A tyrosine at the start of a helix marks the site examined here on CopY, a bacterial transcriptional repressor. The same helix presents threonine, histidine, methionine, serine and arginine side chains to the binder, a nanobody of 118 residues.

Target sequence: MARQRSDERPKSRARTLPEKPLSPSEWRVMQACWKLGRTTIRDILLDIADRAPAMSYTTVHMLLSRIVEKGYLALEQDRGNNYYTAAVERESIVRLAAEDFVDNILAGEPKNLEILDEVLAARKAKRPRRRKSS

Starting nanobody: EVQLQESGGGLVQAGGSLRLSCAASGSISSIKAGGWYRQAPGKQREVVAVIDSSGTTDYVDSVKGRFTISRDNAKNTVYLQMNSLKPEDTAVYYCNVFLDIETFRGEWGKGTLVTVSS

Computed backbone of the complex, before any changes:
Amino acid sequence: MARQRSDERPKSRARTLPEKPLSPSEWRVMQACWKLGRTTIRDILLDIADRAPAMSYTTVHMLLSRIVEKGYLALEQDRGNNYYTAAVERESIVRLAAEDFVDNILAGEPKNLEILDEVLAARKAKRPRRRKSS
Amino acid sequence: EVQLQESGGGLVQAGGSLRLSCAASGSISSIKAGGWYRQAPGKQREVVAVIDSSGTTDYVDSVKGRFTISRDNAKNTVYLQMNSLKPEDTAVYYCNVFLDIETFRGEWGKGTLVTVSS
Repeated sequence: MARQRSDERPKSRARTLPEKPLSPSEWRVMQACWKLGRTTIRDILLDIADRAPAMSYTTVHMLLSRIVEKGYLALEQDRGNNYYTAAVERESIVRLAAEDFVDNILAGEPKNLEILDEVLAARKAKRPRRRKSS
Repeated sequence: EVQLQESGGGLVQAGGSLRLSCAASGSISSIKAGGWYRQAPGKQREVVAVIDSSGTTDYVDSVKGRFTISRDNAKNTVYLQMNSLKPEDTAVYYCNVFLDIETFRGEWGKGTLVTVSS
């Protein structure tokens, strides 16, 4: 019976599993990056301004640098321009954040889970109630 | 407590060069990010160039290839090398530096006038 050989699989360093969570401001920037795909700071600024109070160019540049350092974005410099691309899938990060919230903030306690259920139900309760012949 | 002093502005002919400096003094540990902004008469202040702690830079399109932002961490100073100056570059230039990234608020300099004659 042959023993297994040493592991030769490449290590994915560019996709750092979330060692540090995104801050609320970093989430706003990161949502723009997932929405826009390979993008620039100018397009990110425009997207954020459409949905939230404006951030300065220097602030967003600093946030992008932090997000890249945390491993959520990759920076590519091409012909004098900086391009940012998500290094992790949005669904994976949202799932991890949700699981962490349930496990560590809600601590799995039944009454805390009941609160979460109520919050979620309230969001879904706005389904239209149709009336025939009106 | 922290003071920013811009210098290096002045009058220059079109096609000329200037180097702006922004030195931070007072109770300061290190610059985490920096930028240069400019405001022409009757206009809103606009970004020119930014640099972060890793040295990554970004520029407004109108200055790409002509302006270079840099910094010297030992001197707590941010620089803007301005080449191939145009009359449209005439403005008061302001530096903006961040000493603490947790607050996302920076310190602003008082400005230095750059006039580019045709």

Numbering runs sequentially along each chain and follows no antibody scheme. Every structure and outcome below reflects a computed view of the interface, not a laboratory measurement. Each mutant is made from, and compared with, the best design so far, called the working design. Substitutions are always in the binder.

The first mutant changes Val50 to Trp and Ile51 to Gln in CDR2. Val50 rests against target Tyr57, Thr58 and His61, while Ile51 only grazes His61. In this variant, the binder's predicted hold on the target is weaker. No reliable binding arrangement emerges. Tryptophan may be too large for the space against the helix, although its effect cannot be separated from that of the glutamine.

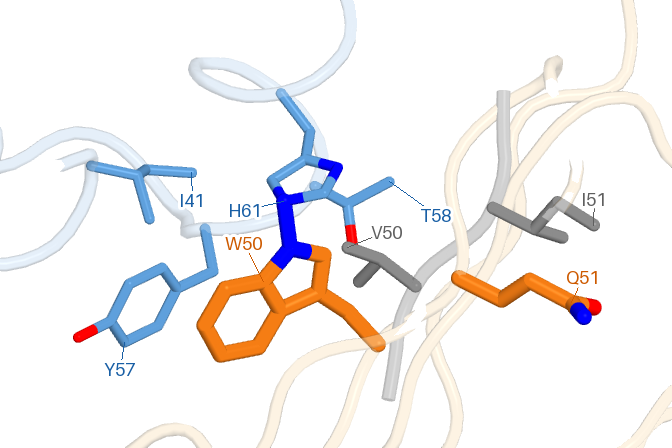
Val50 to Trp and Ile51 to Gln, with old side chains gray, new ones orange, and target Ile41, Tyr57, Thr58 and His61 blue. The close-ups each come from a single predicted structure, whose polar contacts are dashed; the text counts only contacts that most of the models share.

Val50 to Leu alters the same contact with the target helix more modestly. In our computational screen, it is predicted to weaken binding. The binder's placement is again uncertain. Leucine is longer than valine and branches farther from the backbone, which suggests that this position needs a compact shape.

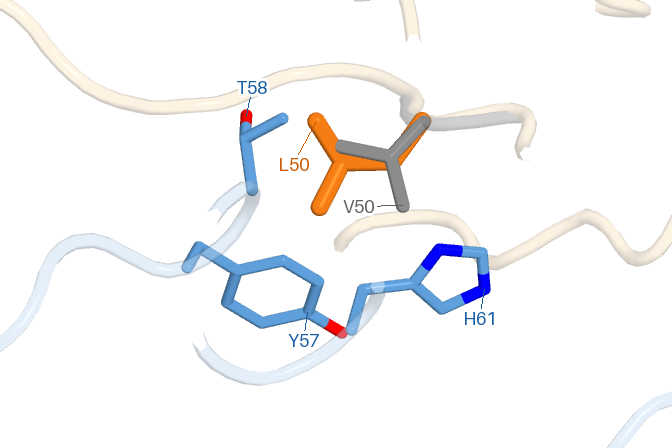
Val50 to Leu, overlaid on the earlier pose, beside target Tyr57, Thr58 and His61.

In CDR3, Ile101 to Arg is paired with Phe104 to His. Ile101 lies against target Met62 and Arg66, and Phe104 against target Thr59. Taken together, the substitutions appear to disfavor modelled binding. The new contacts cannot be assigned with confidence. Both changes reduce hydrophobic character, and one could place a positive charge beside target Arg66, but neither is tested alone.

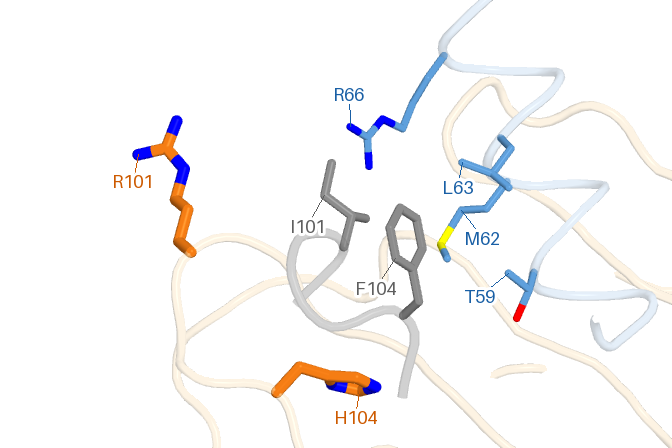
Ile101 to Arg and Phe104 to His, overlaid on the earlier pose, with target Thr59, Met62, Leu63 and Arg66.

The next mutant changes Thr57 to Tyr and Asp58 to Thr in CDR2. Binder Thr57 hydrogen-bonds through its backbone to target Asn82, and Asp58 both leans on and hydrogen-bonds to target Tyr57. The variant's computed hold on the target is weaker, with no dependable pose. Losing the carboxylate next to the target tyrosine is a plausible cause, as is the added bulk at binder position 57.

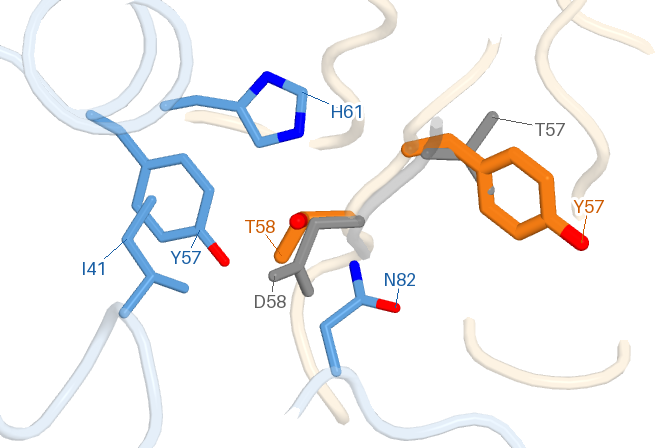
Thr57 to Tyr and Asp58 to Thr, overlaid on the earlier pose, with target Ile41, Tyr57, His61 and Asn82.

Asp58 to Met and Ile101 to Tyr together alter the CDR2 contact with target Tyr57 and the CDR3 contact with target Met62 and Arg66. The screen predicts that this pair weakens binding and leaves the geometry unresolved. Methionine is a poor substitute for aspartate as a hydrogen-bond acceptor, and tyrosine may not fit where isoleucine does.

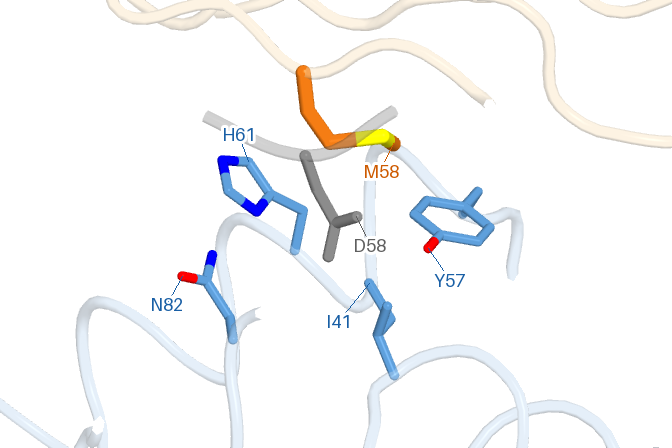
Asp58 to Met near target Ile41, Tyr57, His61 and Asn82.

Ala33 to Asp replaces a CDR1 methyl group that sits against target Met62. Taken on its own, it appears to disfavor predicted binding. No trustworthy complex results, probably because a carboxylate pressed against methionine would give up water without gaining a polar partner.

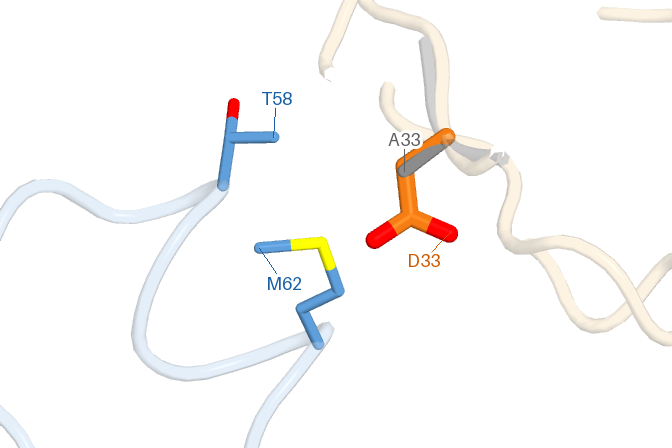
Ala33 to Asp, overlaid on the earlier pose, beside target Thr58 and Met62.

Val50 to Thr is next combined with Thr56 to Ser, also in CDR2. Val50 contacts target Tyr57, Thr58 and His61, whereas Thr56 only brushes target His61, Leu75, Gln77 and Asn82. In this variant, the predicted hold is far weaker. Without a reliable pose, contacts do not explain so large a loss from such small changes. Each removes a methyl group, but their separate effects are unknown.

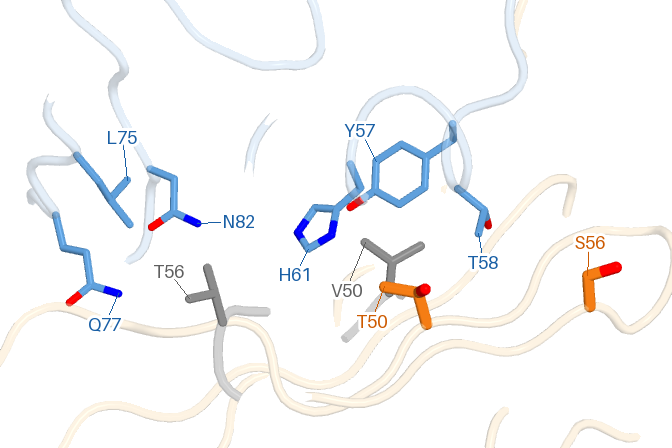
Val50 to Thr and Thr56 to Ser with target Tyr57, Thr58, His61, Leu75, Gln77 and Asn82.

Another CDR2 mutant changes Asp52 to Thr and Ser54 to Gly. Asp52 lies against target His61 and Ser65 and hydrogen-bonds to that serine, which binder Ser54 scarcely reaches. In our screen, the pair is predicted to weaken binding greatly. The binder has no well-defined placement. The bond to Ser65 may be lost, and glycine may also loosen the loop.

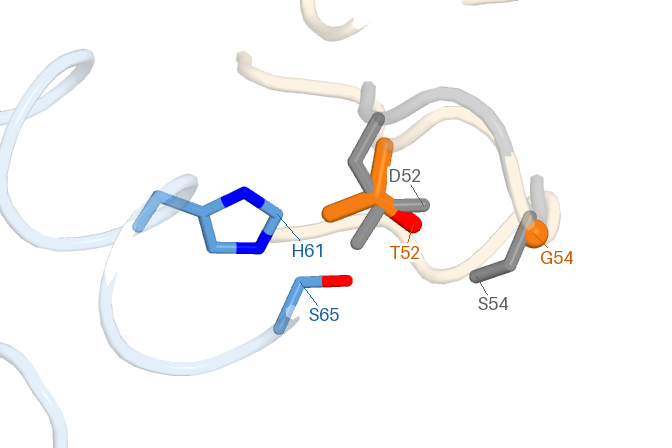
Asp52 to Thr and Ser54 to Gly beside target His61 and Ser65.

Thr56 to Ile changes the CDR2 residue that skims target His61, Leu75, Gln77 and Asn82. By itself, it appears to favor modelled binding. Ile56 settles against Leu75 on a target strand, probably because it keeps threonine's branching while extending a nonpolar surface toward the leucine. This mutant becomes the working design.

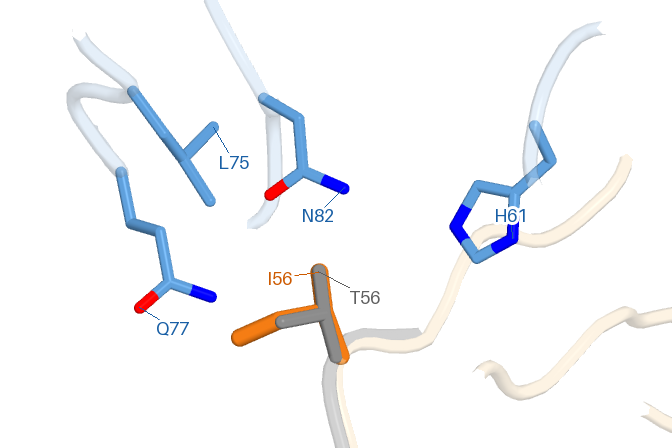
Thr56 to Ile with target His61, Leu75, Gln77 and Asn82.

Phe98 to Val replaces a CDR3 ring that rests on target Thr58 and Met62. In this variant, the binder's predicted hold is stronger. Valine keeps those contacts and also meets target Thr59, so the smaller side chain may let the loop sit more comfortably on the helix. Val98 is carried forward.

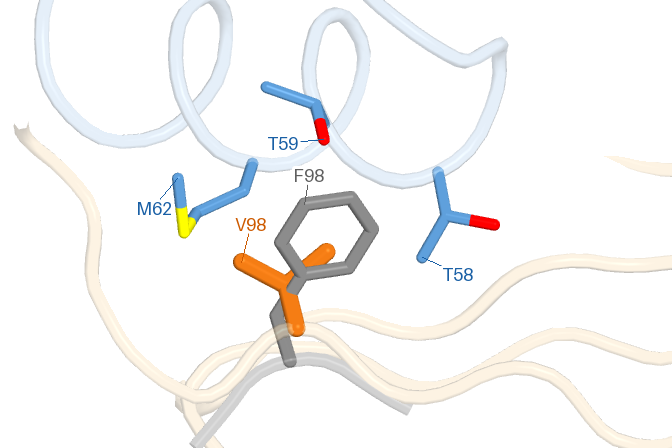
Phe98 to Val, with the old binder overlaid on the new pose, beside target Thr58, Thr59 and Met62.

Gly34 to Glu adds a charged side chain at a CDR1 position in marginal contact with target Thr58. The screen predicts essentially unchanged binding. Glu34 remains just as marginal. Elsewhere, the Ile101 backbone gains a hydrogen bond to target Ser25, Phe104 shifts from target Ser25 to Ala54, and binder Lys64 loses a bond to the backbone of target Gly80. These changes may offset one another, and Gly34 is retained.

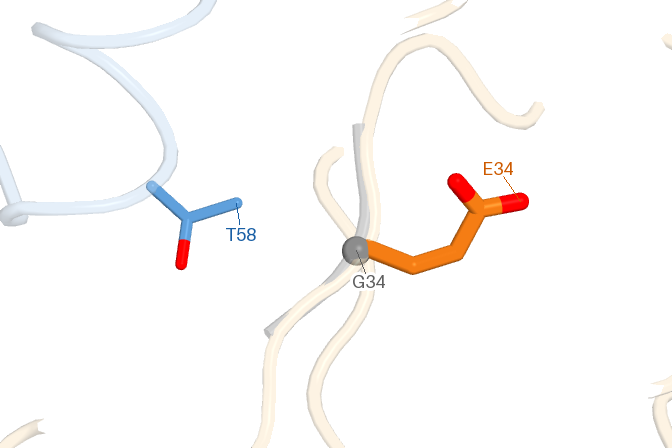
Gly34 to Glu near target Thr58.

The next mutant joins Val50 to Thr with Asn96 to Gln. Val50 sits against target Tyr57, Thr58 and His61, and Asn96, in CDR3, hydrogen-bonds to target Thr58. Taken together, the substitutions appear to favor computed binding. Thr50, similar in shape to valine, preserves the packing and adds a hydrogen bond to His61. The longer Gln96 bonds to target Ser56 as well as Thr58, and binder Asp58 gains contact with target Ile41. The added polar contacts plausibly explain the gain, but neither substitution can take sole credit. Thr50 also occurs in an earlier, much poorer mutant, so its value may depend on the residues around it. Both substitutions enter the working design.

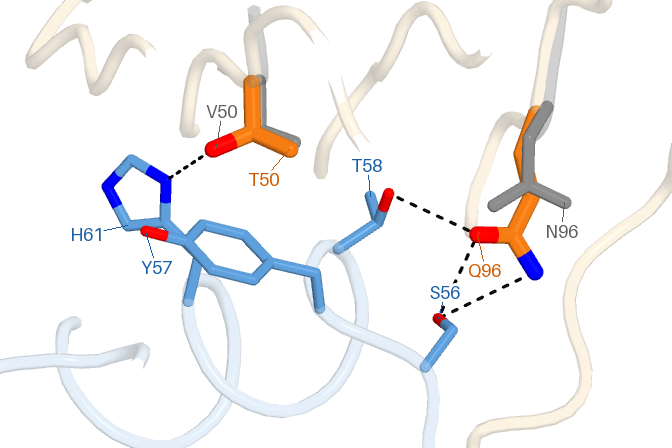
Val50 to Thr and Asn96 to Gln with target Ser56, Tyr57, Thr58 and His61.

Gly34 to Tyr puts an aromatic ring at the CDR1 position that grazes target Thr58. In this variant, the predicted hold is about the same. Tyr34 hardly engages the target, although binder Ile101 now meets target Leu63, and binder Glu102 touches target Ser25 and bonds to its backbone. As with glutamate, the side chain seems to contribute little directly, and the working design keeps glycine.

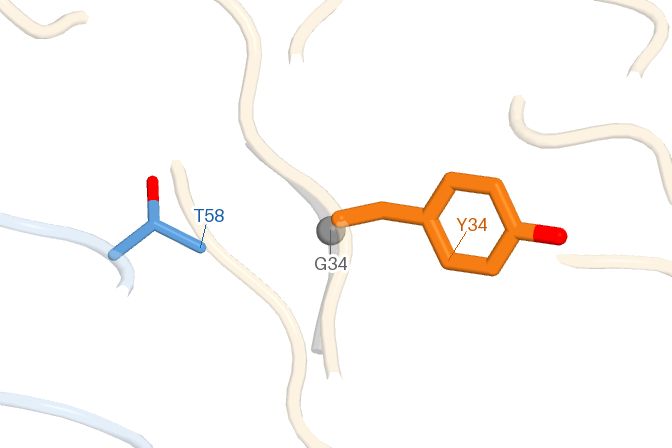
Gly34 to Tyr near target Thr58.

Gly35 to Ser, in CDR1, is paired with Asp58 to Ala. Gly35 lightly touches target Thr58, while binder Asp58 now lies against target Ile41 and Tyr57 and hydrogen-bonds to Tyr57 and Asn82. In our screen, the pair is predicted to weaken binding sharply. No credible pose is obtained. Alanine cannot make aspartate's side-chain hydrogen bonds, a likely cause, though crowding by Ser35 is also possible.

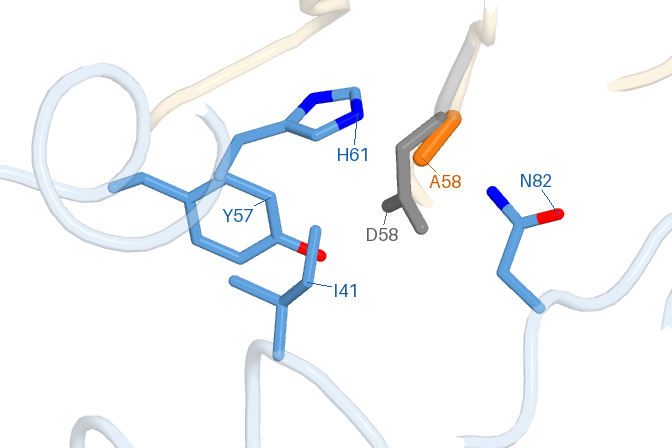
Asp58 to Ala, overlaid on the earlier pose, with target Ile41, Tyr57, His61 and Asn82.

Lys32 to Arg exchanges basic residues at a CDR1 position that just reaches target Met62. Taken on its own, it appears to be binding-neutral in the prediction. Arginine keeps the charge and makes equally slight contact, which probably accounts for the result. Lys32 stays.

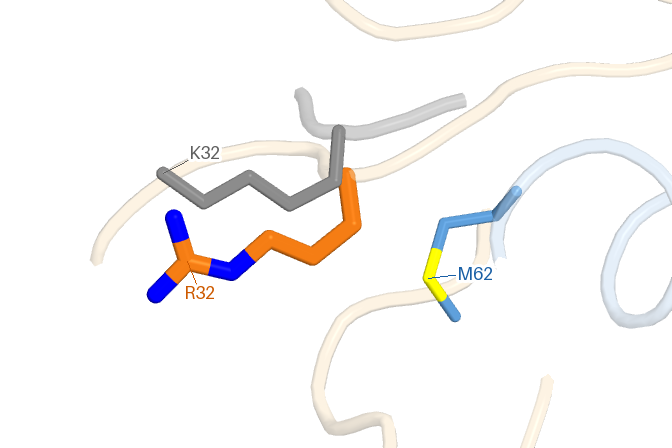
Lys32 to Arg near target Met62.

Asp52 to Asn swaps a carboxylate for an amide where CDR2 meets target His61 and hydrogen-bonds to target Ser65. In this variant, the modelled hold is weaker. Asn52 still touches both residues but bonds to His61 in place of Ser65. Because the shape is nearly conserved, the serine bond or the negative charge seems to matter.

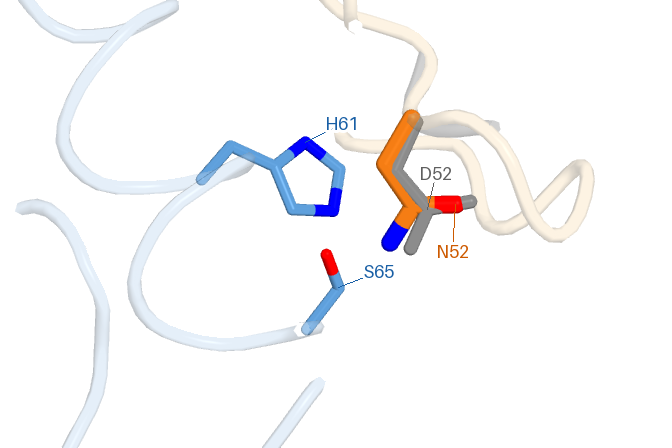
Asp52 to Asn beside target His61 and Ser65.

Asp52 to Leu places a nonpolar side chain at the same contact with target His61 and Ser65. The screen predicts that it weakens binding. Leu52 rests on target His61 and Met62 and gives up Ser65, while Thr50 loses its packing against His61 and Ile56 its contact with target Leu75. Leucine cannot supply the hydrogen bond and may also displace the rest of CDR2, so the working design keeps Asp52.

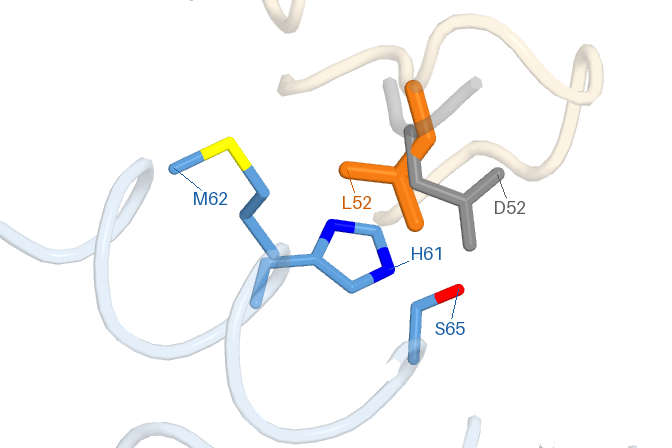
Asp52 to Leu with target His61, Met62 and Ser65.

The best design overall carries Val50 to Thr, Thr56 to Ile, Asn96 to Gln and Phe98 to Val. It is predicted to bind far better than the starting nanobody, and its interface is modelled with confidence.

Final sequence: EVQLQESGGGLVQAGGSLRLSCAASGSISSIKAGGWYRQAPGKQREVVATIDSSGITDYVDSVKGRFTISRDNAKNTVYLQMNSLKPEDTAVYYCQVVLDIETFRGEWGKGTLVTVSS

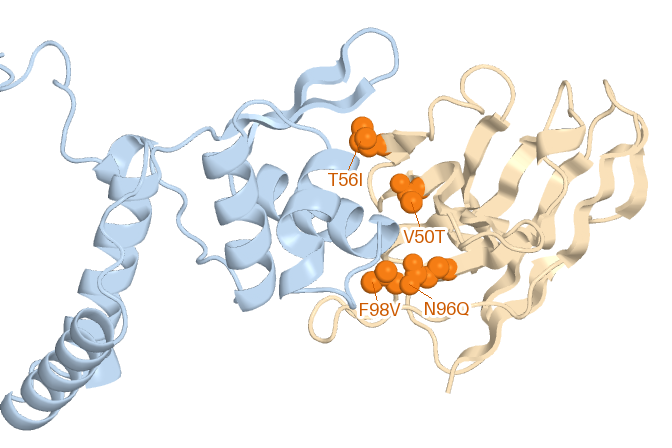
The final complex, with the target pale blue, the binder pale orange, and side chains that differ from the start as orange spheres.

The predictions favor a binder that covers the target helix from Tyr57 to Arg66 with compact side chains and well-placed hydrogen bonds. Binder position 50 suits a small β-branched residue, and position 98 does better with valine than phenylalanine. Nonpolar residues meet nonpolar parts of the target, with Ala33 and Ile101 on Met62 and Ile56 on Leu75. The framework also takes part, though these positions are untested: Tyr37 and Val47 lie against target Tyr57, Tyr37 bonds to target Thr58, and Lys64 bonds to target Asn81.

Among polar contacts, the predictions favor Asp52 facing target Ser65, and Thr50 together with Gln96, bonding to target His61, Ser56 and Thr58. They also support keeping Asp58 against target Tyr57 and Asn82, although it is only ever replaced alongside another substitution. The changes tried at binder positions 32 and 34 offer no predicted gain. The clearest features to avoid are a longer or bulkier side chain at position 50, a negative charge at position 33, and loss of the carboxylate at position 52.